# Fitting a minibinder to the strands and loops of a phage protein

The site on this HK97 gp10 family phage protein, from Nitrospirota, mixes hydrophobic side chains with charged ones across strands and glycine-containing loops. A binder has to cover the greasy parts without leaving polar groups buried and unpaired. Ours has 66 residues, with a loop between the first two of its three helices. All structures and outcomes here are model predictions, not experimental results.

Target: MTAITEFLRRQKETDSPHRRAQRQKEWLDAVEGLLGHIRSWLVEAQREKLIKIHPDKIKITEENLGTYTAPSLVLTAAGKTVKVKPIGSTIIGADGRVDMESANGTFMFLYIADQHKWVHGIGKQPAEFPDLTENLFTDLLKRSLA

Starting binder: NVFREIGRVAFIPKNQSREAFERVYEKLREILRKLEAGEYPDVSPEERARLIAFVESLLAQIERVL

Predicted structure:
């Protein structure tokens, strides 16, 4: 097997339908993980009927992944609505984006694939974006419901 | 501030129209020019260097989809 053939095979595998399906699965797993964390952080408030968590779905079209369905959440509390919506995995500057949308604005969550983590994209350099923790999420939710 | 300027135009999906990417590209080029010229006085030399590198990486990513 020649070196050029091996190089071209690797390039083709990078763009193959199999590689696209793997990237989509990894992205959707990351989204499910984020939504799972949010549900776990809200379990007590949900048990006390202070917040309702409604699973939903959103259709996303991305050039490298086609059109697919991704999970989202709709949170309702005190007559107010907060939507946690995946935006896409093919994002300039990050490996995925989920928005937390409310009448008070939008907070941006960014996926950092190398570290398998979500951060809050706020007016800082990307290296300084804080990890999305329960405490940070709670602060953002309070601001969304204010 | 420069962090908010960058945040407004970065982190967009790659499924935008060519026209939208051209607008983001031109905005990032202007931010880069101002960074290189020292036109953000609140930015330390270390922060400026890191922001220049970051903005250059964003421009390169956009160039691949244009």

Every mutation is in the binder, and each mutant is compared with the baseline, the best design up to that point.

## 1. F11->R/L51->Y

Loop residue F11 packs against target G93, M108, L110 and F129, while its backbone hydrogen-bonds to target I92 and R97. L51, in helix 3, rests on target Q125.

The mutant is predicted to bind worse and has no reliable pose. A charge in that hydrophobic patch, near the target's own arginine, is a plausible cause, though Y51 may contribute.

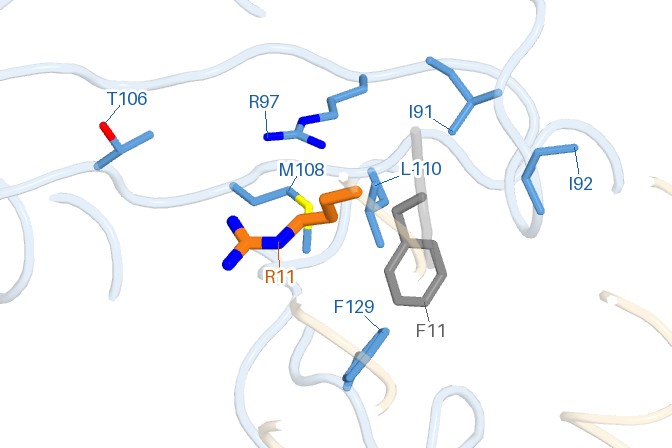
F11->R laid onto the baseline pose, old side chain gray and new orange, with target R97, M108, L110 and F129 in blue. Throughout, dashed lines are the polar contacts of just the one model drawn; the text goes by what most predictions agree on, which may be fewer bonds.

## 2. N15->Q

N15, in the loop, hydrogen-bonds to the backbone of target T61.

The mutation is predicted to be tolerated, without benefit, so N15 stays. The longer glutamine lies against target E62 and E63 instead, apparently trading one interaction for another of similar worth.

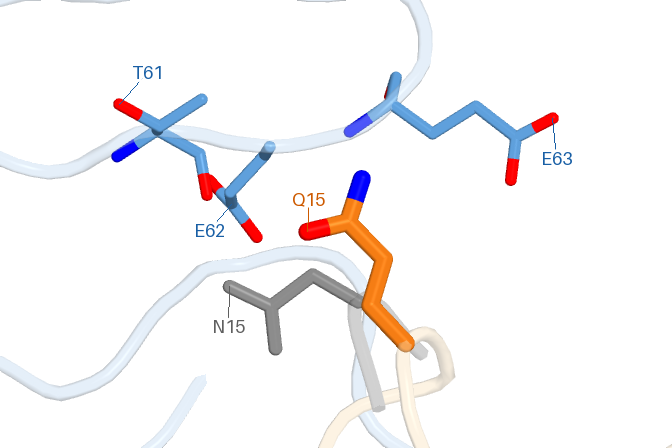
N15->Q beside target T61, E62 and E63.

## 3. F3->D/F11->A

F3, in helix 1, lies along target G123, K124 and Q125. F11 covers the patch around target M108 and L110.

The result is a predicted loss, with no dependable placement of the binder. Alanine can still make backbone hydrogen bonds, so the missing aromatic packing probably matters, although the two positions cannot be separated.

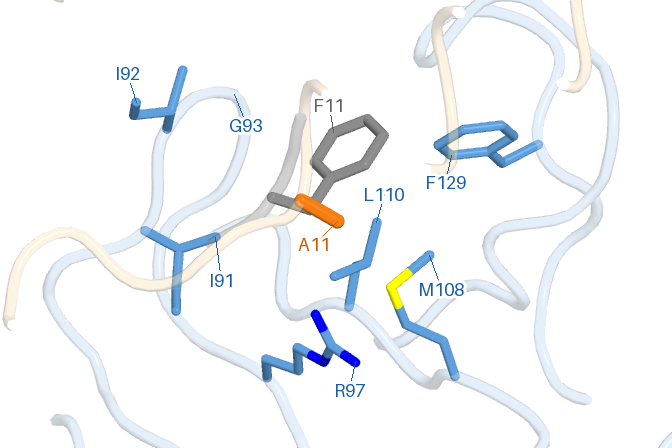
F11->A with target I92, R97, M108, L110 and F129.

## 4. F3->Y/I12->V/F21->L

F3 contacts target G123 through Q125. Loop residue I12 and helix 2 residue F21 both pack on target I92, with which I12 also pairs its backbone.

The modelled interface improves, and all three mutations enter the baseline. Y3 shifts toward target P126, V12 keeps only the backbone bond, and L21 has no persistent target contact. Less packing on I92 hardly explains a gain, and no single mutation can take the credit.

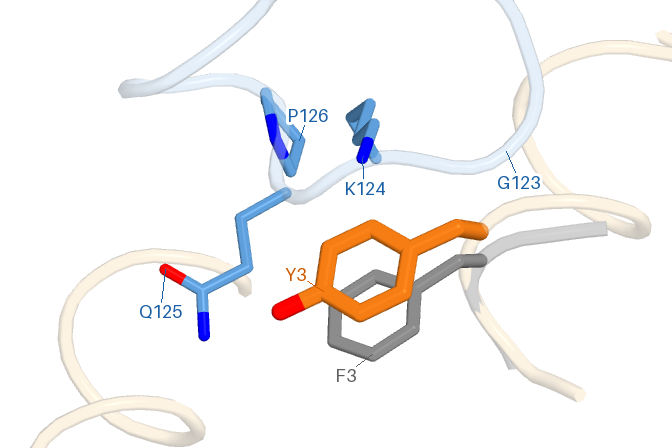
F3->Y along target G123, K124, Q125 and P126.

## 5. E47->Q/R50->Y/L58->W

All three sit in helix 3. E47 leans on target Q125, R50 hydrogen-bonds to it, and L58 packs on target I92.

Predicted affinity is much lower, and the pose becomes uncertain. Tryptophan may be too large beside I92, but the loss of arginine's long, charged hydrogen-bond donor could also be responsible.

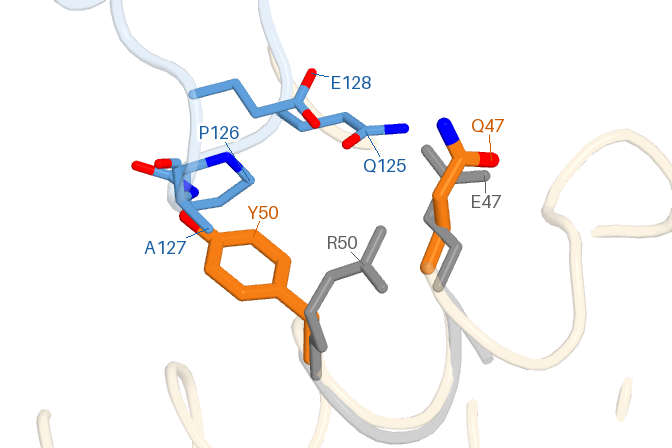
R50->Y/E47->Q laid onto the baseline pose, near target Q125 through E128.

## 6. V12->A/E47->Q/L51->F

V12 pairs its backbone with target I92. E47 contacts target Q125, and L51 now rests on target P126.

This combination is predicted to be damaging and yields no trustworthy pose. Alanine favors an extended backbone less than valine does, which might loosen the pairing. Either helix 3 mutation could equally be at fault.

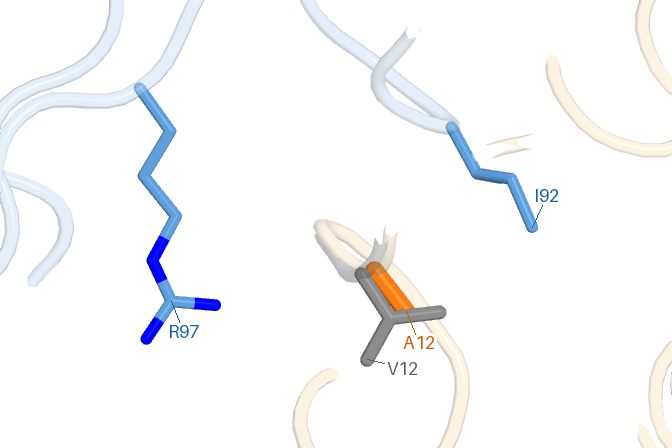
V12->A near target I92 and R97.

## 7. I62->V

I62, in helix 3, packs on target I92.

Here there is a predicted gain, and V62 joins the baseline. Valine keeps the contact with one carbon fewer. The contacts alone do not explain the benefit, but a smaller branched side chain may let the helix settle more comfortably against I92.

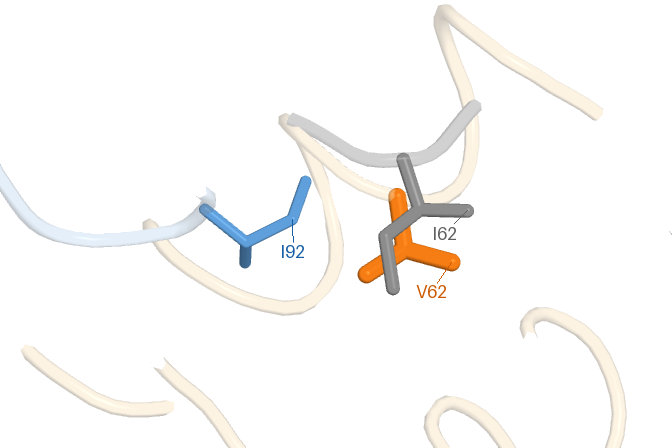
I62->V against target I92.

## 8. A10->L/K14->R/L58->W

Loop residue A10 grazes target I92, and L58 packs on it. K14 pairs its backbone with target T90 and lies across target T90, I91 and I92.

The modelled interface deteriorates sharply, leaving no credible pose. Every replacement adds bulk around I92, so crowding is a reasonable inference. L58->W also appears in mutant 5, making it a suspect, though it is not tested alone.

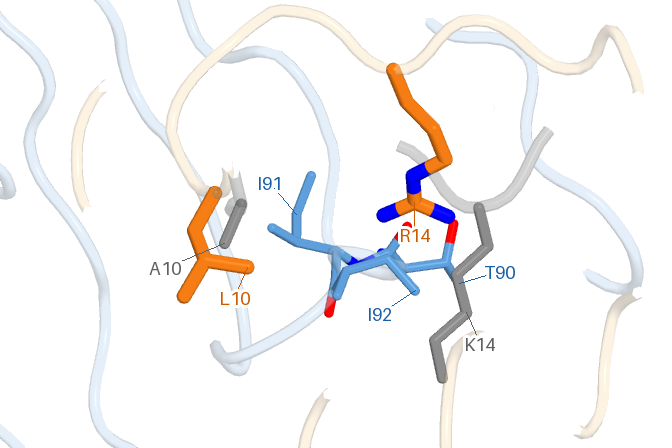
K14->R/A10->L laid onto the baseline pose, beside target T90, I91 and I92.

## 9. P13->R

P13, in the loop, packs on target I91.

The mutant is predicted to bind worse, so proline stays. Yet arginine keeps the I91 contact, reaches target I87 and hydrogen-bonds to the backbone of target T61. These additions do not account for a loss; perhaps they fail to repay the rigidity that proline gives the loop.

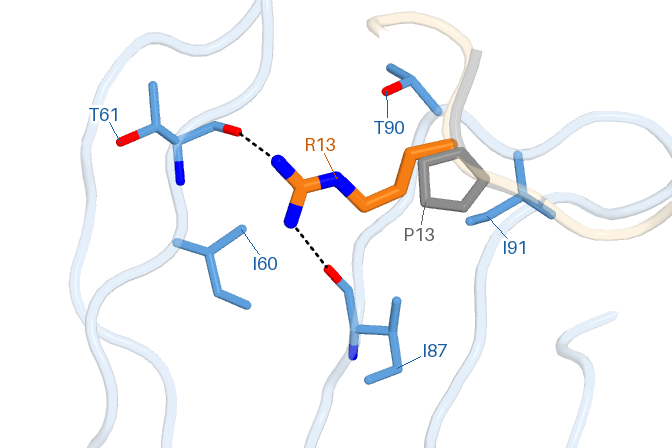
P13->R among target T61, I87 and I91.

## 10. P13->R/N15->Q

P13 rests on target I91, while N15 by now only brushes target T61.

The pair is predicted to be advantageous and is carried forward. R13 makes the same contacts as in mutant 9, while Q15 packs on target E62 and hydrogen-bonds to the backbone of target E63.

R13 alone gives a predicted loss, and Q15 alone, on an earlier baseline, is neutral. The two appear to cooperate, perhaps because holding neighboring parts of the target backbone steadies a loop deprived of its proline.

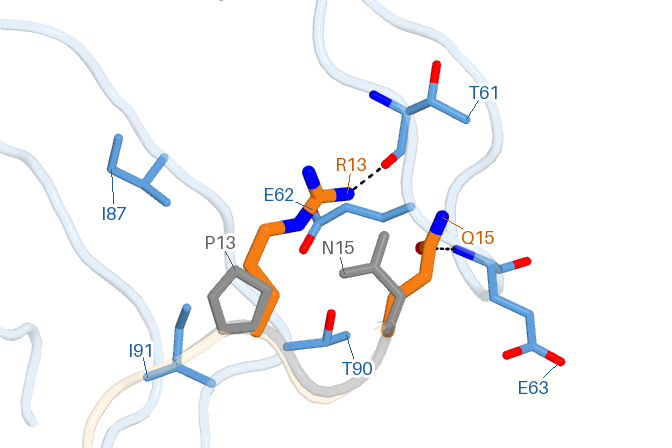
P13->R/N15->Q with target T61, E62, E63, I87 and I91.

## 11. R4->F/R13->V/Q15->N

R4, in helix 1, just reaches target I122. R13 engages target T61, I87 and I91, and Q15 engages target E62 and E63.

A large predicted loss follows. F4 finds no stable partner, V13 retains only I91, and N15 scarcely meets E63. The shorter loop side chains give up their bonds to the target backbone, the likeliest cause, though F4 may share the blame.

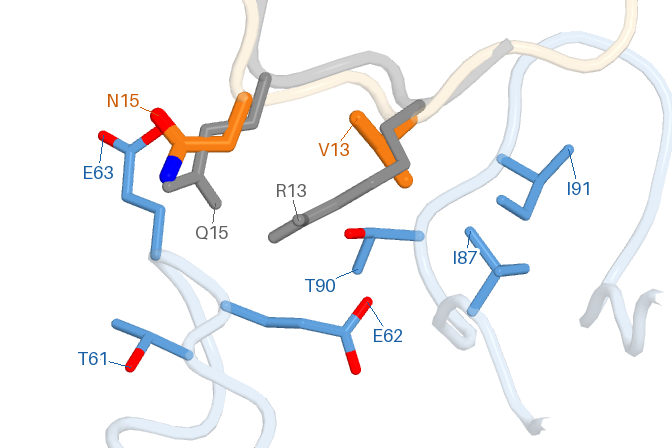
R13->V/Q15->N near target T61, E63, I87 and I91.

## 12. Y3->T/K14->L/V62->L

In this baseline Y3 lies on target A127, E128 and F129. K14 spans target T90 through I92, and V62 packs on I92.

Predicted affinity is lower. T3 contacts only target K124, L14 keeps its backbone bond but loses I91, and L62 still meets I92. Binder F11 picks up target P126, and binder Q61 bonds to the I91 backbone, evidently without compensating. Losing the ring at position 3 may matter, as may the changed shapes at 14 and 62.

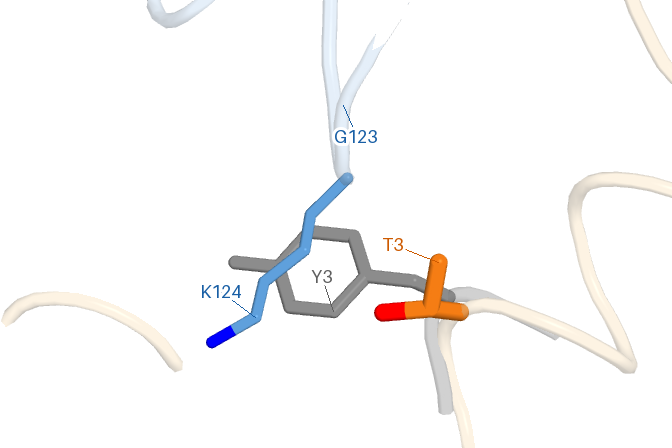
Y3->T near target G123 and K124, with the old binder laid onto the new pose.

## 13. Q16->S/E47->K/F54->M

Neither loop residue Q16 nor E47 has a lasting target contact at this stage. F54, in helix 3, packs on target F129.

The mutant is predicted to bind better and becomes the baseline. S16 remains free of the target, K47 grazes target P126, and M54 keeps the F129 contact. Elsewhere, binder I6 gains F129 and binder Q15 bonds to the target T61 backbone. Flexible methionine may ease packing around F129, and lysine may suit the nearby acidic target E128, but neither effect is isolated.

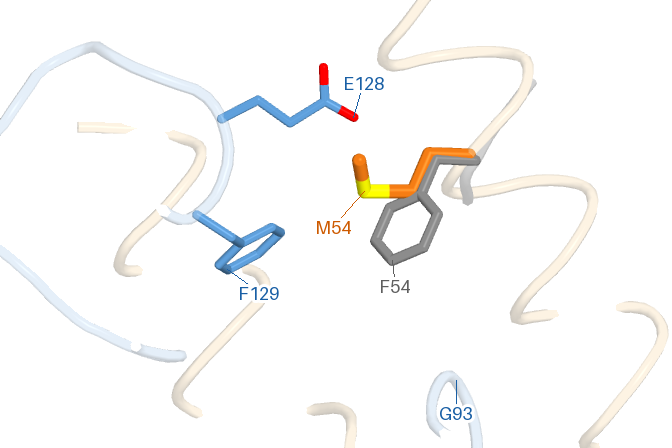
F54->M beside target G93, E128 and F129.

## 14. P41->K

P41, in the loop before helix 3, makes no consistent contact with the target.

Predicted affinity is essentially unchanged, and the mutation is not kept. Lysine makes no steady contact either, as fits a position away from the interface.

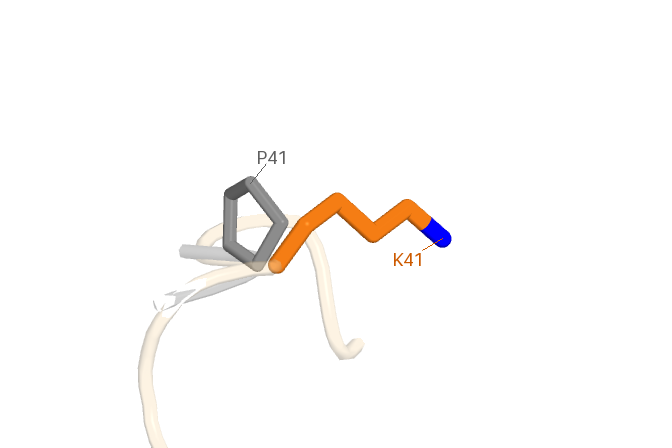
P41->K, with no target residue close enough to be drawn.

## 15. R4->A/A20->F

R4 now packs on target I122, whereas A20, in helix 2, has no regular partner on the target.

The pair is predicted to be tolerated, with no gain, and the baseline stands. A4 only skims I122, and F20 does not engage the target. The R4 contact therefore looks dispensable.

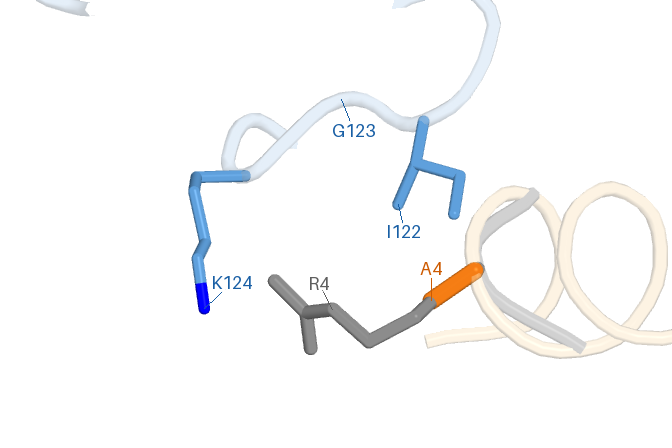
R4->A near target I122, G123 and K124.

## 16. K47->Q/L58->A

K47 lightly touches target P126, and L58 packs on target I92.

The modelled interface deteriorates, so neither is adopted. Q47 gains a hydrogen bond to the P126 backbone, but A58 hardly reaches I92. Binder Q61 also loses its packing on I92, while binder V12 gains some. Thinner cover over I92 is the probable cost, although removing the charge at 47 could contribute.

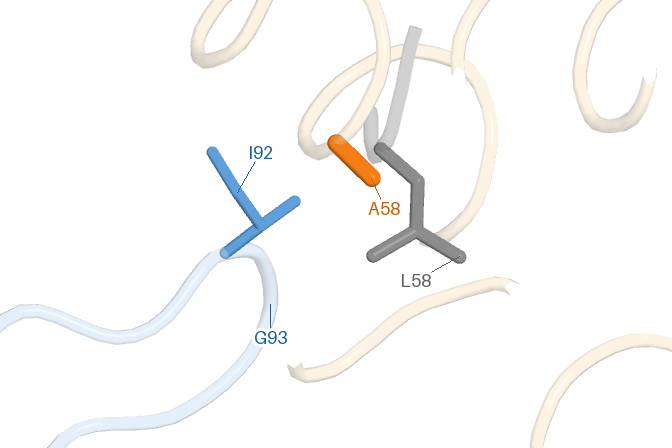
L58->A beside target I92 and G93.

## What this target wants

The best design overall is mutant 13, which is predicted to bind far better than the starting binder and has a confidently modelled interface.

Final binder: NVYREIGRVAFVRKQSSREALERVYEKLREILRKLEAGEYPDVSPEKRARLIAMVESLLAQVERVL

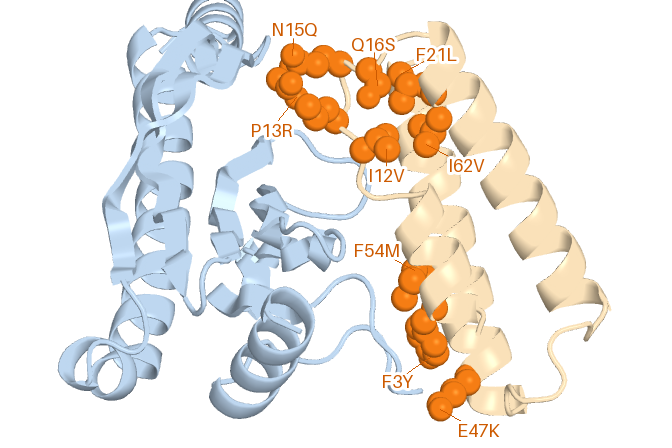
The final complex, target pale blue and binder pale orange, with side chains that differ from the start as orange spheres.

The predictions favor a binder loop that pairs its backbone with target T90 and I92, through F11, V12 and K14. Position 11 appears to need a large hydrophobic side chain over target M108, L110 and F129. At 13 and 15, the favored arginine and glutamine work as a pair, long enough to hydrogen-bond to the target backbone at T61 and E63.

Around target I92, the models prefer moderate aliphatic side chains, leucine at 58 and valine at 62, alongside binder Q61, which bonds to the target G93 backbone. Target F129 is covered by the binder's aromatic Y3 and hydrophobic I6 and M54, while binder R50 forms a salt bridge with target E128. Positions 4, 20 and 41 seem more permissive.

The predictions argue against removing the rings at 3 and 11, shortening 13 and 15 together, and either crowding or uncovering I92. Those warnings rest on combined mutations, so the blame on any one position remains an inference.